# Mutating a nanobody against acyl-CoA dehydrogenase

The target is an acyl-CoA dehydrogenase from Enterobacterales, possibly a single domain of it.

Target sequence: MKLLTVLPLMILCFSAKASDFKKINGIISLYQSKNQTTFSINSSLGTTSGVCEIGGELTLIDARKGQRNRWVYSDQSSMCVVLISELDNGAMQVISKDCDKYCGVTSIGSINGTYNK

Starting nanobody, numbered sequentially rather than by an antibody scheme: QVQLVESGGGLVQAGGSLRLSCAASGFTSRPALSAWYRQAPGKQRELVAAIILGFPPEYADFVKGRFTISRGNAKNTVYLQMNSLSVEDTAVYYCATIGRPVNVPGRKYWGQGTQVTVSS

Here is the predicted structure of the unmutated complex.
Amino acid sequence: MKLLTVLPLMILCFSAKASDFKKINGIISLYQSKNQTTFSINSSLGTTSGVCEIGGELTLIDARKGQRNRWVYSDQSSMCVVLISELDNGAMQVISKDCDKYCGVTSIGSINGTYNK
Amino acid sequence: QVQLVESGGGLVQAGGSLRLSCAASGFTSRPALSAWYRQAPGKQRELVAAIILGFPPEYADFVKGRFTISRGNAKNTVYLQMNSLSVEDTAVYYCATIGRPVNVPGRKYWGQGTQVTVSS
């Protein structure tokens, strides 16, 4: 009588946590997993404007006074940089440089601002 | 392979100046962040200065206008000009960068450090 034991392959499931923050005509979503933080922004300047769509991998950097966390996104193919700061109140402040290629002409600048839970 | 190599450290009298250099290799594009950190014996590593691509330089409060971070013409060279040095500035200084090596996701990289010693 030989008992064949099949050892189940324990696949470590990494759950990504999604967090959404909103402003007038904009949303930023943060997706956090064990070794990676990514983001996506969808924004506009109003109901008749074009849209900005940008997202990618964030790298954690040192926070400044009044900030819990801060991240940078940089585009490999351009000079586009997005700086995302988690404020002490939990809001996300977004500023950017040279990212117009991700926007329709009528939506340029709409990704910038403070996004709240 | 990524390499960050600091140079320009040494012994200097109080009130003197040093210029630190950081040469970086193995990156495909201009780094998103370049920074200098320092660590004195028995203390935690602390930020000294940083450049985020496209933004003005940032400095720790203790710098008080004495240091200037800059990028060189080469996409992968960073400097720290240190003036009016005092004994409290004695530390190992580290270069750090966030960039994308060939075929690697962007992450933070560190040099081995250069010793700065300020004598009274």

Every structure and binding outcome here is a computer prediction, not a measurement.

## Round 1: I98L

Problem: The starting nanobody is the first reference. Its Ile98, in CDR3, rests against target Thr59. Is I98L a gain, a loss or a wash?

Solution: A predicted wash, so the reference stays. Leucine keeps the contact with target Thr59 and adds Val72. A branched hydrocarbon of the same size apparently serves equally well.

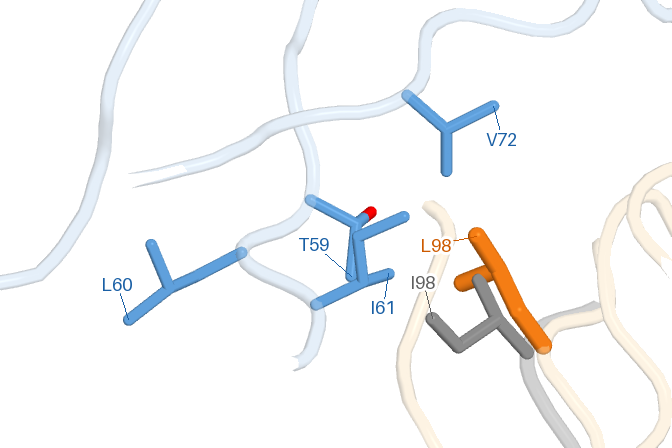
I98L beside target Thr59 and Val72, with the old side chain gray, the new one orange and target residues blue. Throughout, dashed lines are the polar contacts of just the one model drawn; the text counts only contacts that most of the models share.

## Round 2: I52E

Problem: Binder Ile52, in CDR2, packs against target Leu83. Does I52E damage the interface?

Solution: Yes, predicted binding suffers badly. The complex can no longer be modelled with confidence, so there are no new contacts to interpret. Burying a carboxylate against a leucine probably costs its hydration and offers nothing in return.

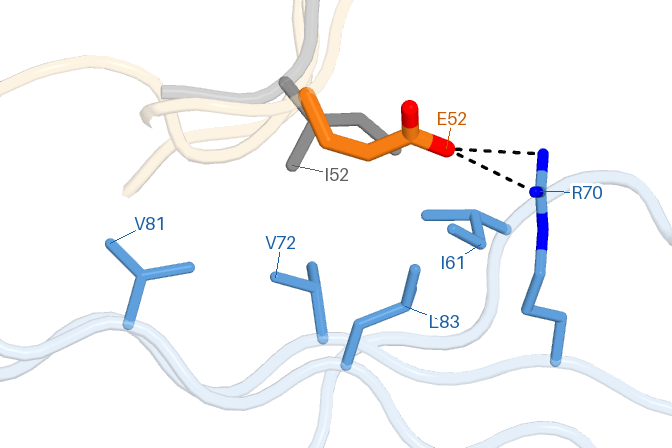
I52E with target Ile61, Val72, Val81 and Leu83.

## Round 3: A32Q

Problem: Binder Ala32, in CDR1, only grazes target Val72 and Ser74. Would A32Q strengthen the grip?

Solution: No, the modelled grip weakens. Glutamine packs against both residues, but binder Leu53 loses target Met79. The longer side chain may gain its contacts by displacing neighbouring CDR2.

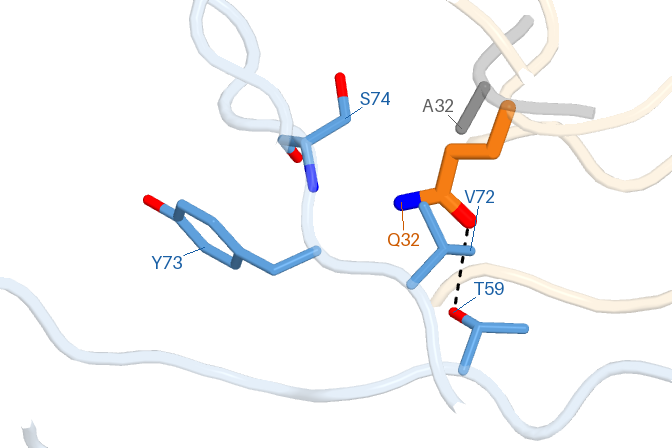
A32Q with target Val72, Tyr73 and Ser74.

## Round 4: N103G

Problem: Binder Asn103, in CDR3, has no lasting contact with the target. Is N103G favourable for binding?

Solution: It is predicted to be neutral and is not kept. Glycine makes no consistent contact either, suggesting that this side chain contributes little.

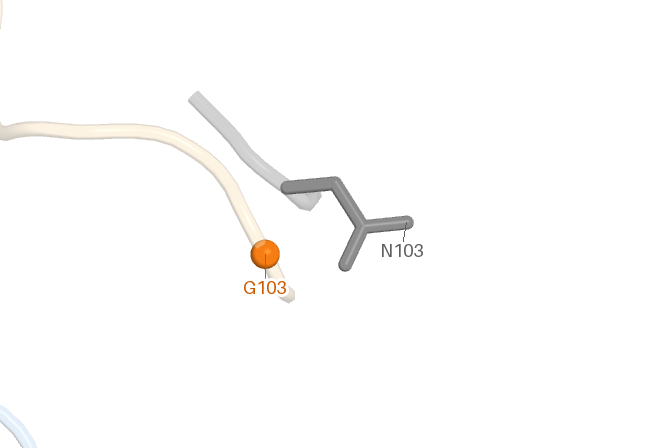
N103G, with no target residue near enough to be drawn.

## Round 5: R100H

Problem: Binder Arg100, in CDR3, lies against target Gln76. Does R100H bring a gain, a loss or no change?

Solution: A predicted gain, and R100H joins the reference. Histidine still packs against target Gln76, adds packing with Ser74, and hydrogen-bonds to that serine's side chain and backbone. The compact ring probably places its nitrogens where the long arginine cannot easily put its own.

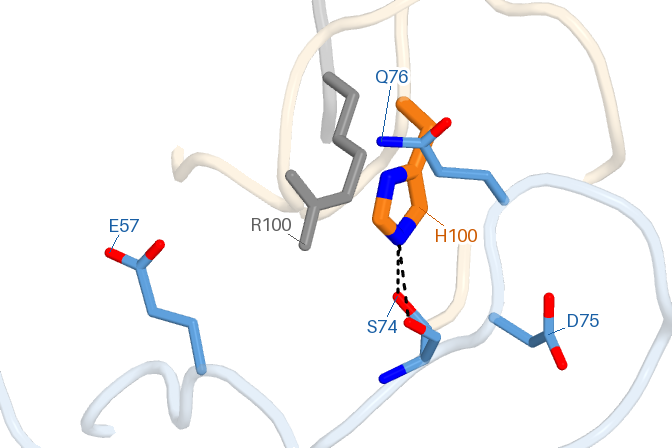
R100H with target Ser74, Asp75 and Gln76.

## Round 6: H100N

Problem: Binder His100 now hydrogen-bonds to target Ser74 and packs against Ser74 and Gln76. Can you tell whether H100N harms the interface?

Solution: It does, as binding is expected to suffer. Asparagine merely brushes target Ser74. Although it can also form hydrogen bonds, it seems to lack the reach or geometry needed here.

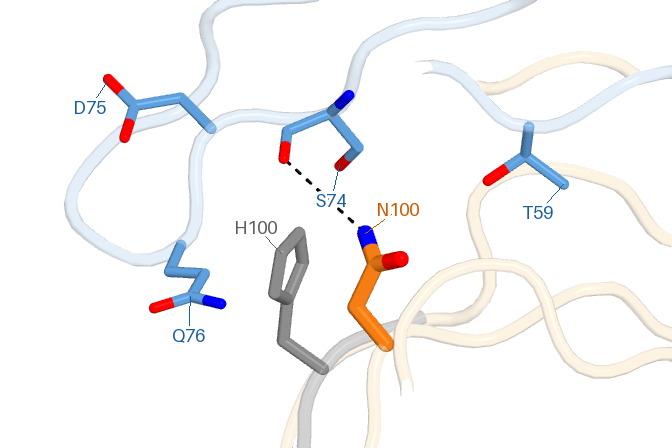
H100N with target Thr59, Ser74 and Gln76.

## Round 7: V104L

Problem: Binder Val104, in CDR3, lightly touches target Gln76. Would V104L tighten the binder's hold?

Solution: No, predicted binding stays roughly where it was, and valine remains. Leucine's contact with target Gln76 is just as faint, so the extra carbon apparently finds nothing to fill.

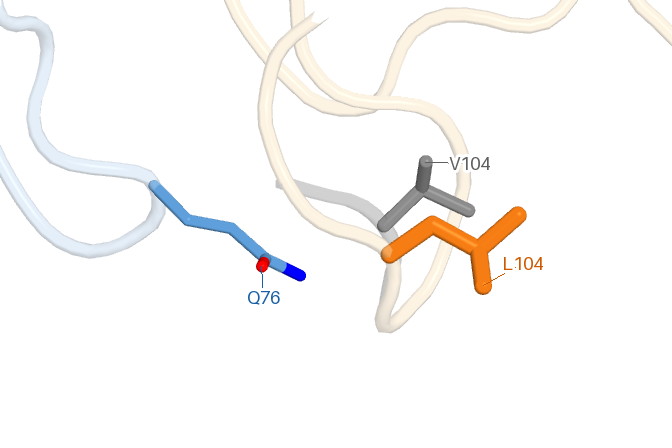
V104L with target Gln76.

## Round 8: F55I

Problem: Binder Phe55, in CDR2, lies across target Leu83, Ile95 and Lys97. Is F55I a favourable mutation?

Solution: No, the prediction is unfavourable. Of those three partners, isoleucine keeps only Leu83, and binder Leu53 loses target Met79. Binder Arg30 gains a salt bridge to target Asp98, and binder Ala32 meets target Val81, but these do not compensate. Spanning this patch probably takes the breadth of the ring.

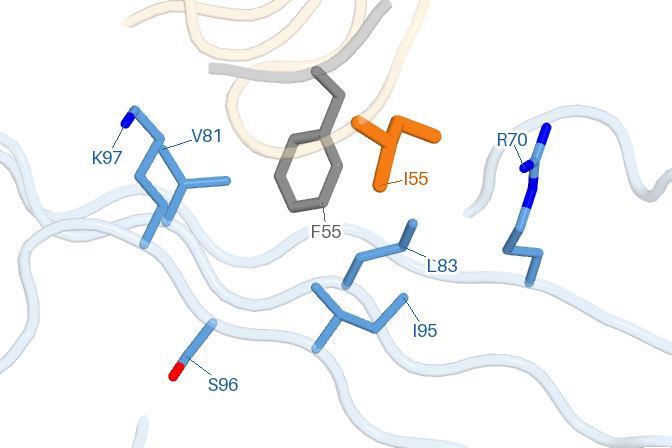
F55I with target Leu83, Ile95 and Lys97.

## Round 9: A32Y

Problem: Binder Ala32 makes glancing contact with target Val72, Ser74 and Val81. What do you expect of A32Y: gain, loss or wash?

Solution: A computed loss. Tyrosine packs against target Val72 and Ser74, while binder Leu53 loses target Val81 and binder Ile98 loses target Val72. Binder Phe55 picks up target Val81, and binder His100 trades a hydrogen bond to target Ser74 for one to Gln76. As with glutamine, added bulk seems to unsettle the neighbours.

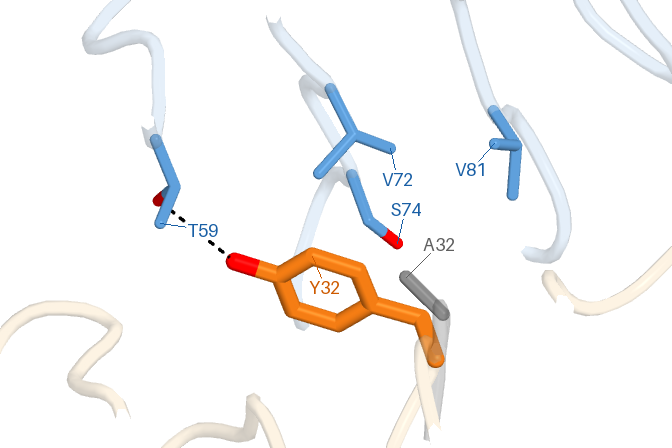
A32Y with target Val72, Ser74 and Val81.

## Round 10: L33V

Problem: Binder Leu33, in CDR1, sits against target Ile61. Does L33V hurt the interface?

Solution: No, binding is predicted to hold, though the reference keeps leucine. Valine packs against target Val72 instead, and one hydrophobic contact plausibly replaces the other.

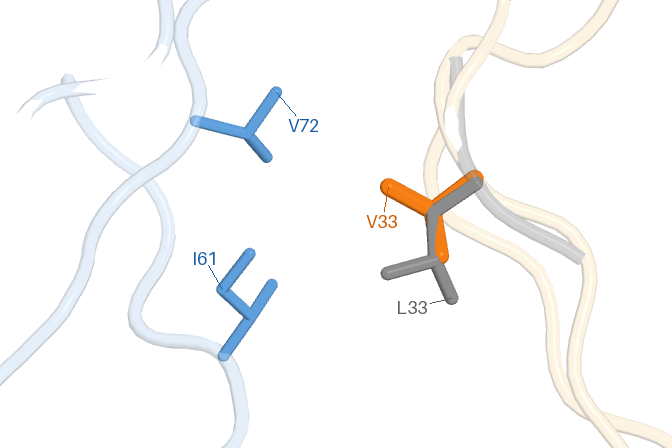
L33V with target Ile61 and Val72.

## Round 11: G106Q

Problem: Binder Gly106, in CDR3, hydrogen-bonds through its backbone to target Thr59. Would G106Q strengthen the grip?

Solution: Yes, modelled binding strengthens, and the reference now carries both R100H and G106Q. Glutamine hydrogen-bonds to target Thr59 and Ser74 and to the backbone of Val72 and Ser74, and it packs against Tyr73. Its amide, both donor and acceptor, appears well matched to these polar groups. That seems to outweigh the lost packing between binder His100 and target Ser74.

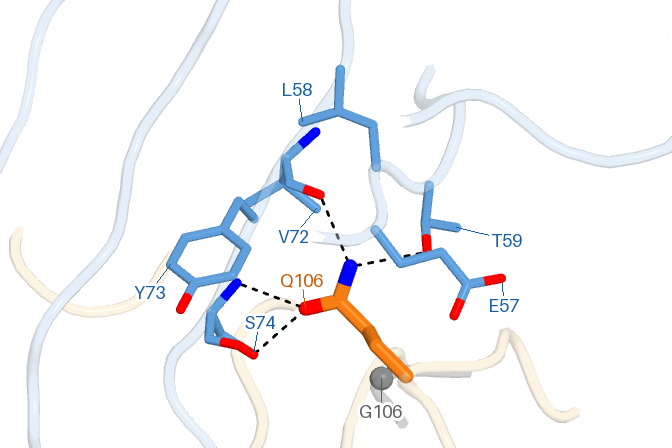
G106Q with target Thr59, Val72, Tyr73 and Ser74.

## Round 12: P105S

Problem: Binder Pro105, in CDR3, just reaches target Glu57. Is P105S a gain, a loss or a wash?

Solution: The prediction is a wash, and proline stays. Serine forms a hydrogen bond to target Glu57, but competition from water or the loss of proline's rigidity may cancel the benefit.

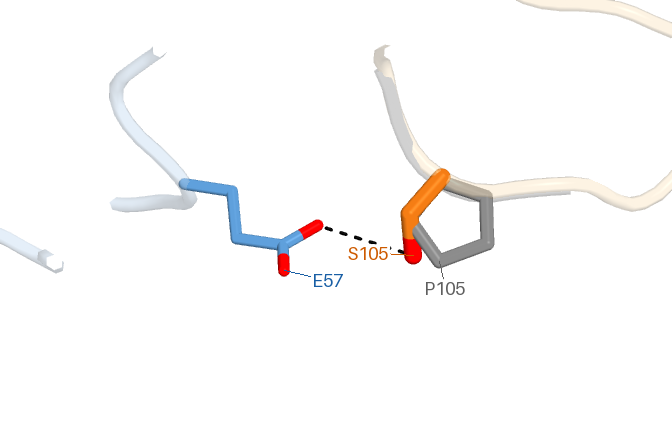
P105S with target Glu57.

## Round 13: I98S

Problem: In the current reference, binder Ile98 packs against target Thr59 and Val72. Does I98S damage the interface?

Solution: Yes, predicted binding falls sharply. Serine touches and hydrogen-bonds to target Thr59 but loses Val72. Binder Ala32, Ile52 and Pro105 gain packing with target Ser74, Ile61 and Glu57 respectively, while binder Asp61 loses its salt bridge to target Lys65. Since leucine is tolerated here, the likely cause is missing hydrophobic bulk.

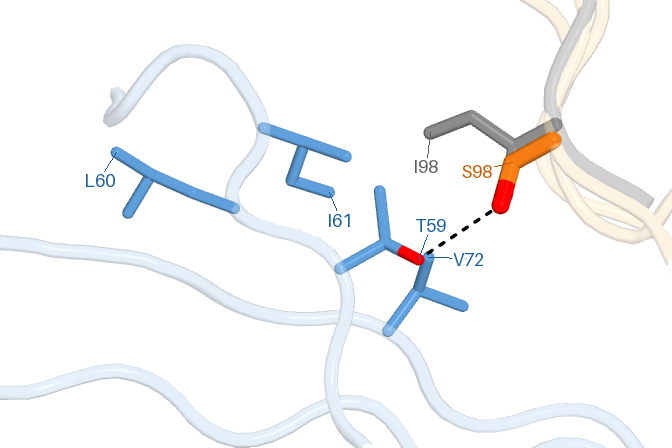
I98S with target Thr59, Ile61 and Val72.

## Round 14: K108E

Problem: Binder Lys108, in CDR3, forms a salt bridge with target Asp62 in the starting design, but now only skims target Thr59, Leu60 and Asp62. Would K108E firm up the hold?

Solution: No, the predicted hold weakens. Glutamate finds no stable contact, and binder Gln106 loses its packing with target Tyr73. Repulsion from target Asp62 is a plausible reason, since charges interact without touching.

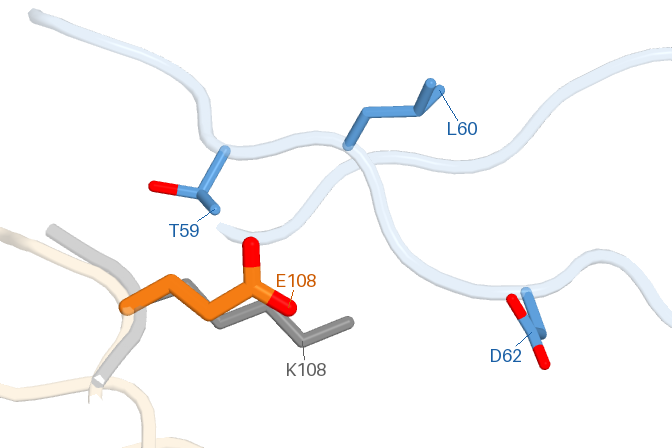
K108E with target Thr59, Leu60 and Asp62.

## Round 15: G54E

Problem: Binder Gly54, in CDR2, has marginal contact with target Lys97. Would you call G54E favourable?

Solution: No, it is predicted to be strongly unfavourable. Glutamate does form a salt bridge with target Lys97, but binder Phe55 loses that lysine and binder Leu53 loses target Met79. New packing by binder Arg30, Ala32 and His100, against target Met79, Val81 and Ser74 respectively, does not rescue it. The loop may need glycine's small size or backbone freedom to seat its hydrophobic residues.

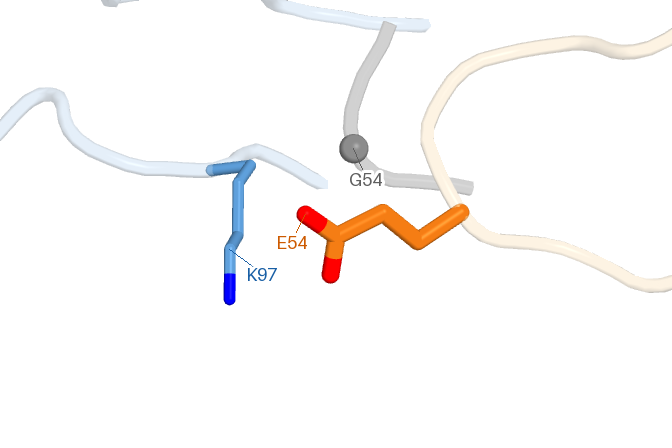
G54E with target Lys97.

## Round 16: I98F

Problem: Binder Ile98 rests against target Thr59 and Val72. Does I98F give a gain, a loss or neither?

Solution: A large predicted loss. Phenylalanine touches the same two residues, but binder Gln106 loses its hydrogen bond to the backbone of target Val72 and its packing with Tyr73. Binder His100 swaps a hydrogen bond from target Ser74 to Gln76, and binder Phe55 adds target Val81 and Ser96. The ring is probably too bulky, disturbing the polar contacts nearby.

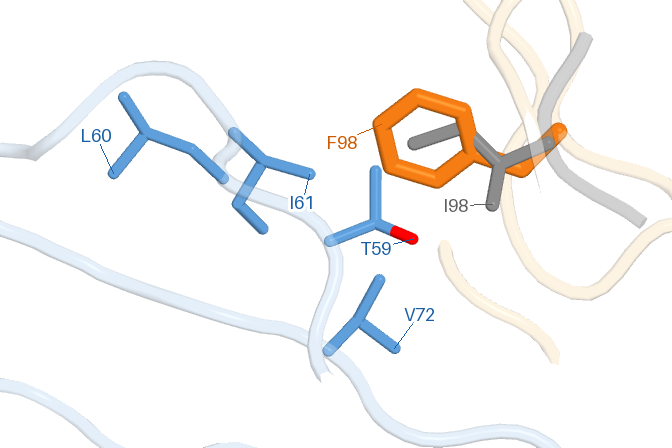
I98F with target Thr59, Ile61 and Val72.

## Round 17: H100N

Problem: With Gln106 in the binder, its His100 still hydrogen-bonds to the side chain and backbone of target Ser74 and packs against target Gln76. Does H100N harm the interface in this setting?

Solution: Yes, computed binding suffers again. Asparagine packs against target Gln76 but makes neither hydrogen bond. Binder Gln106 also bonds to target Ser74 in the reference, yet apparently does not make histidine redundant.

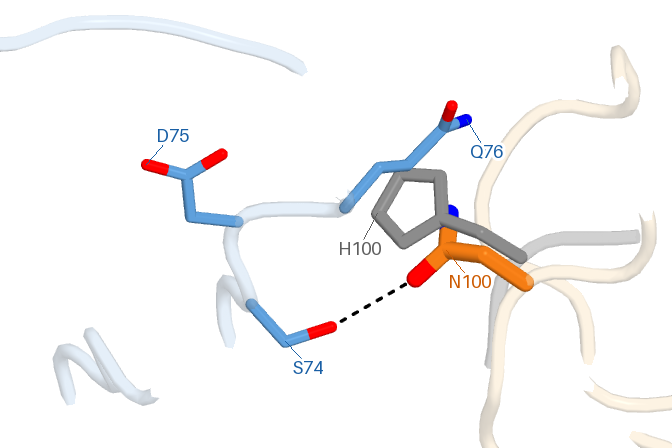
H100N with target Ser74, Asp75 and Gln76.

## Round 18: E58Y

Problem: Binder Glu58, in CDR2, packs against target Arg64 and forms salt bridges with both Arg64 and Arg70. Would E58Y improve the grip?

Solution: No, the grip is expected to weaken. Tyrosine keeps the packing with target Arg64 but loses both salt bridges, which suggests that this pair of arginines wants a negative charge.

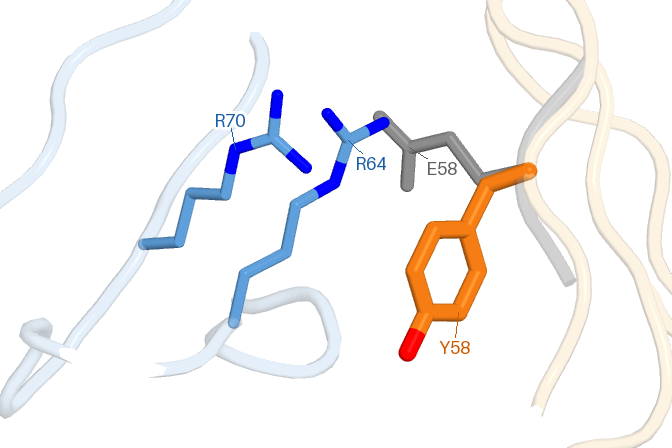
E58Y with target Arg64 and Arg70.

## Round 19: S29A

Problem: Binder Ser29, in CDR1, brushes target Asp75 and Gln76. Is S29A favourable for binding?

Solution: It is predicted to be neither favourable nor harmful, and is not kept. Alanine retains only a faint contact with target Gln76. Binder Asp61 also loses its salt bridge to target Lys65, so neither that bridge nor the serine hydroxyl appears essential.

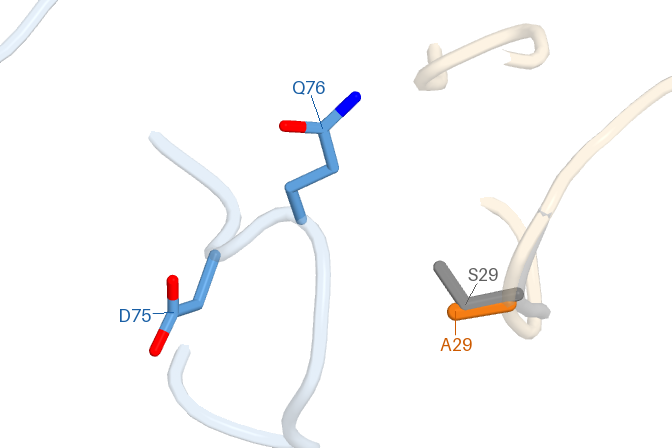
S29A with target Asp75 and Gln76.

## The final design: R100H and G106Q

The best design overall carries R100H and G106Q. It is predicted to bind far better than the starting nanobody, and its interface is modelled with confidence.

Final sequence: QVQLVESGGGLVQAGGSLRLSCAASGFTSRPALSAWYRQAPGKQRELVAAIILGFPPEYADFVKGRFTISRGNAKNTVYLQMNSLSVEDTAVYYCATIGHPVNVPQRKYWGQGTQVTVSS

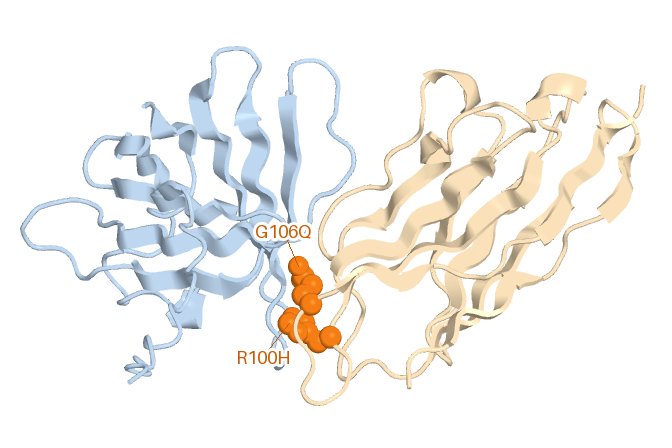
The final complex, with the target pale blue, the binder pale orange and the side chains changed by R100H and G106Q as orange spheres.

## What this target wants from a binder

The predictions favour well-placed hydrogen bonds around target Ser74. Binder His100 and Gln106 supply them, reaching both side-chain and backbone atoms, and asparagine at 100 falls short.

They also favour hydrophobic side chains of fitting size against the target's strands. Binder position 98 suits isoleucine or leucine over target Thr59 and Val72, whereas serine and phenylalanine fare far worse. Binder Ile52, Leu53 and the aromatic Phe55 together cover target Met79, Val81, Leu83, Ile95 and Lys97. Charges are best kept complementary, with binder Glu58 facing target Arg64 and Arg70, and binder Lys108 near target Asp62. The binder's framework residues Tyr37 and Leu47 also contact that aspartate, but their importance is untested.

The predictions argue against bulk at binder position 32 and against glutamate at 52, 54 or 108. The mutations tried at 29, 33, 103, 104 and 105 change little. A new contact, even a salt bridge, can come with weaker predicted binding when the packing around it is disturbed.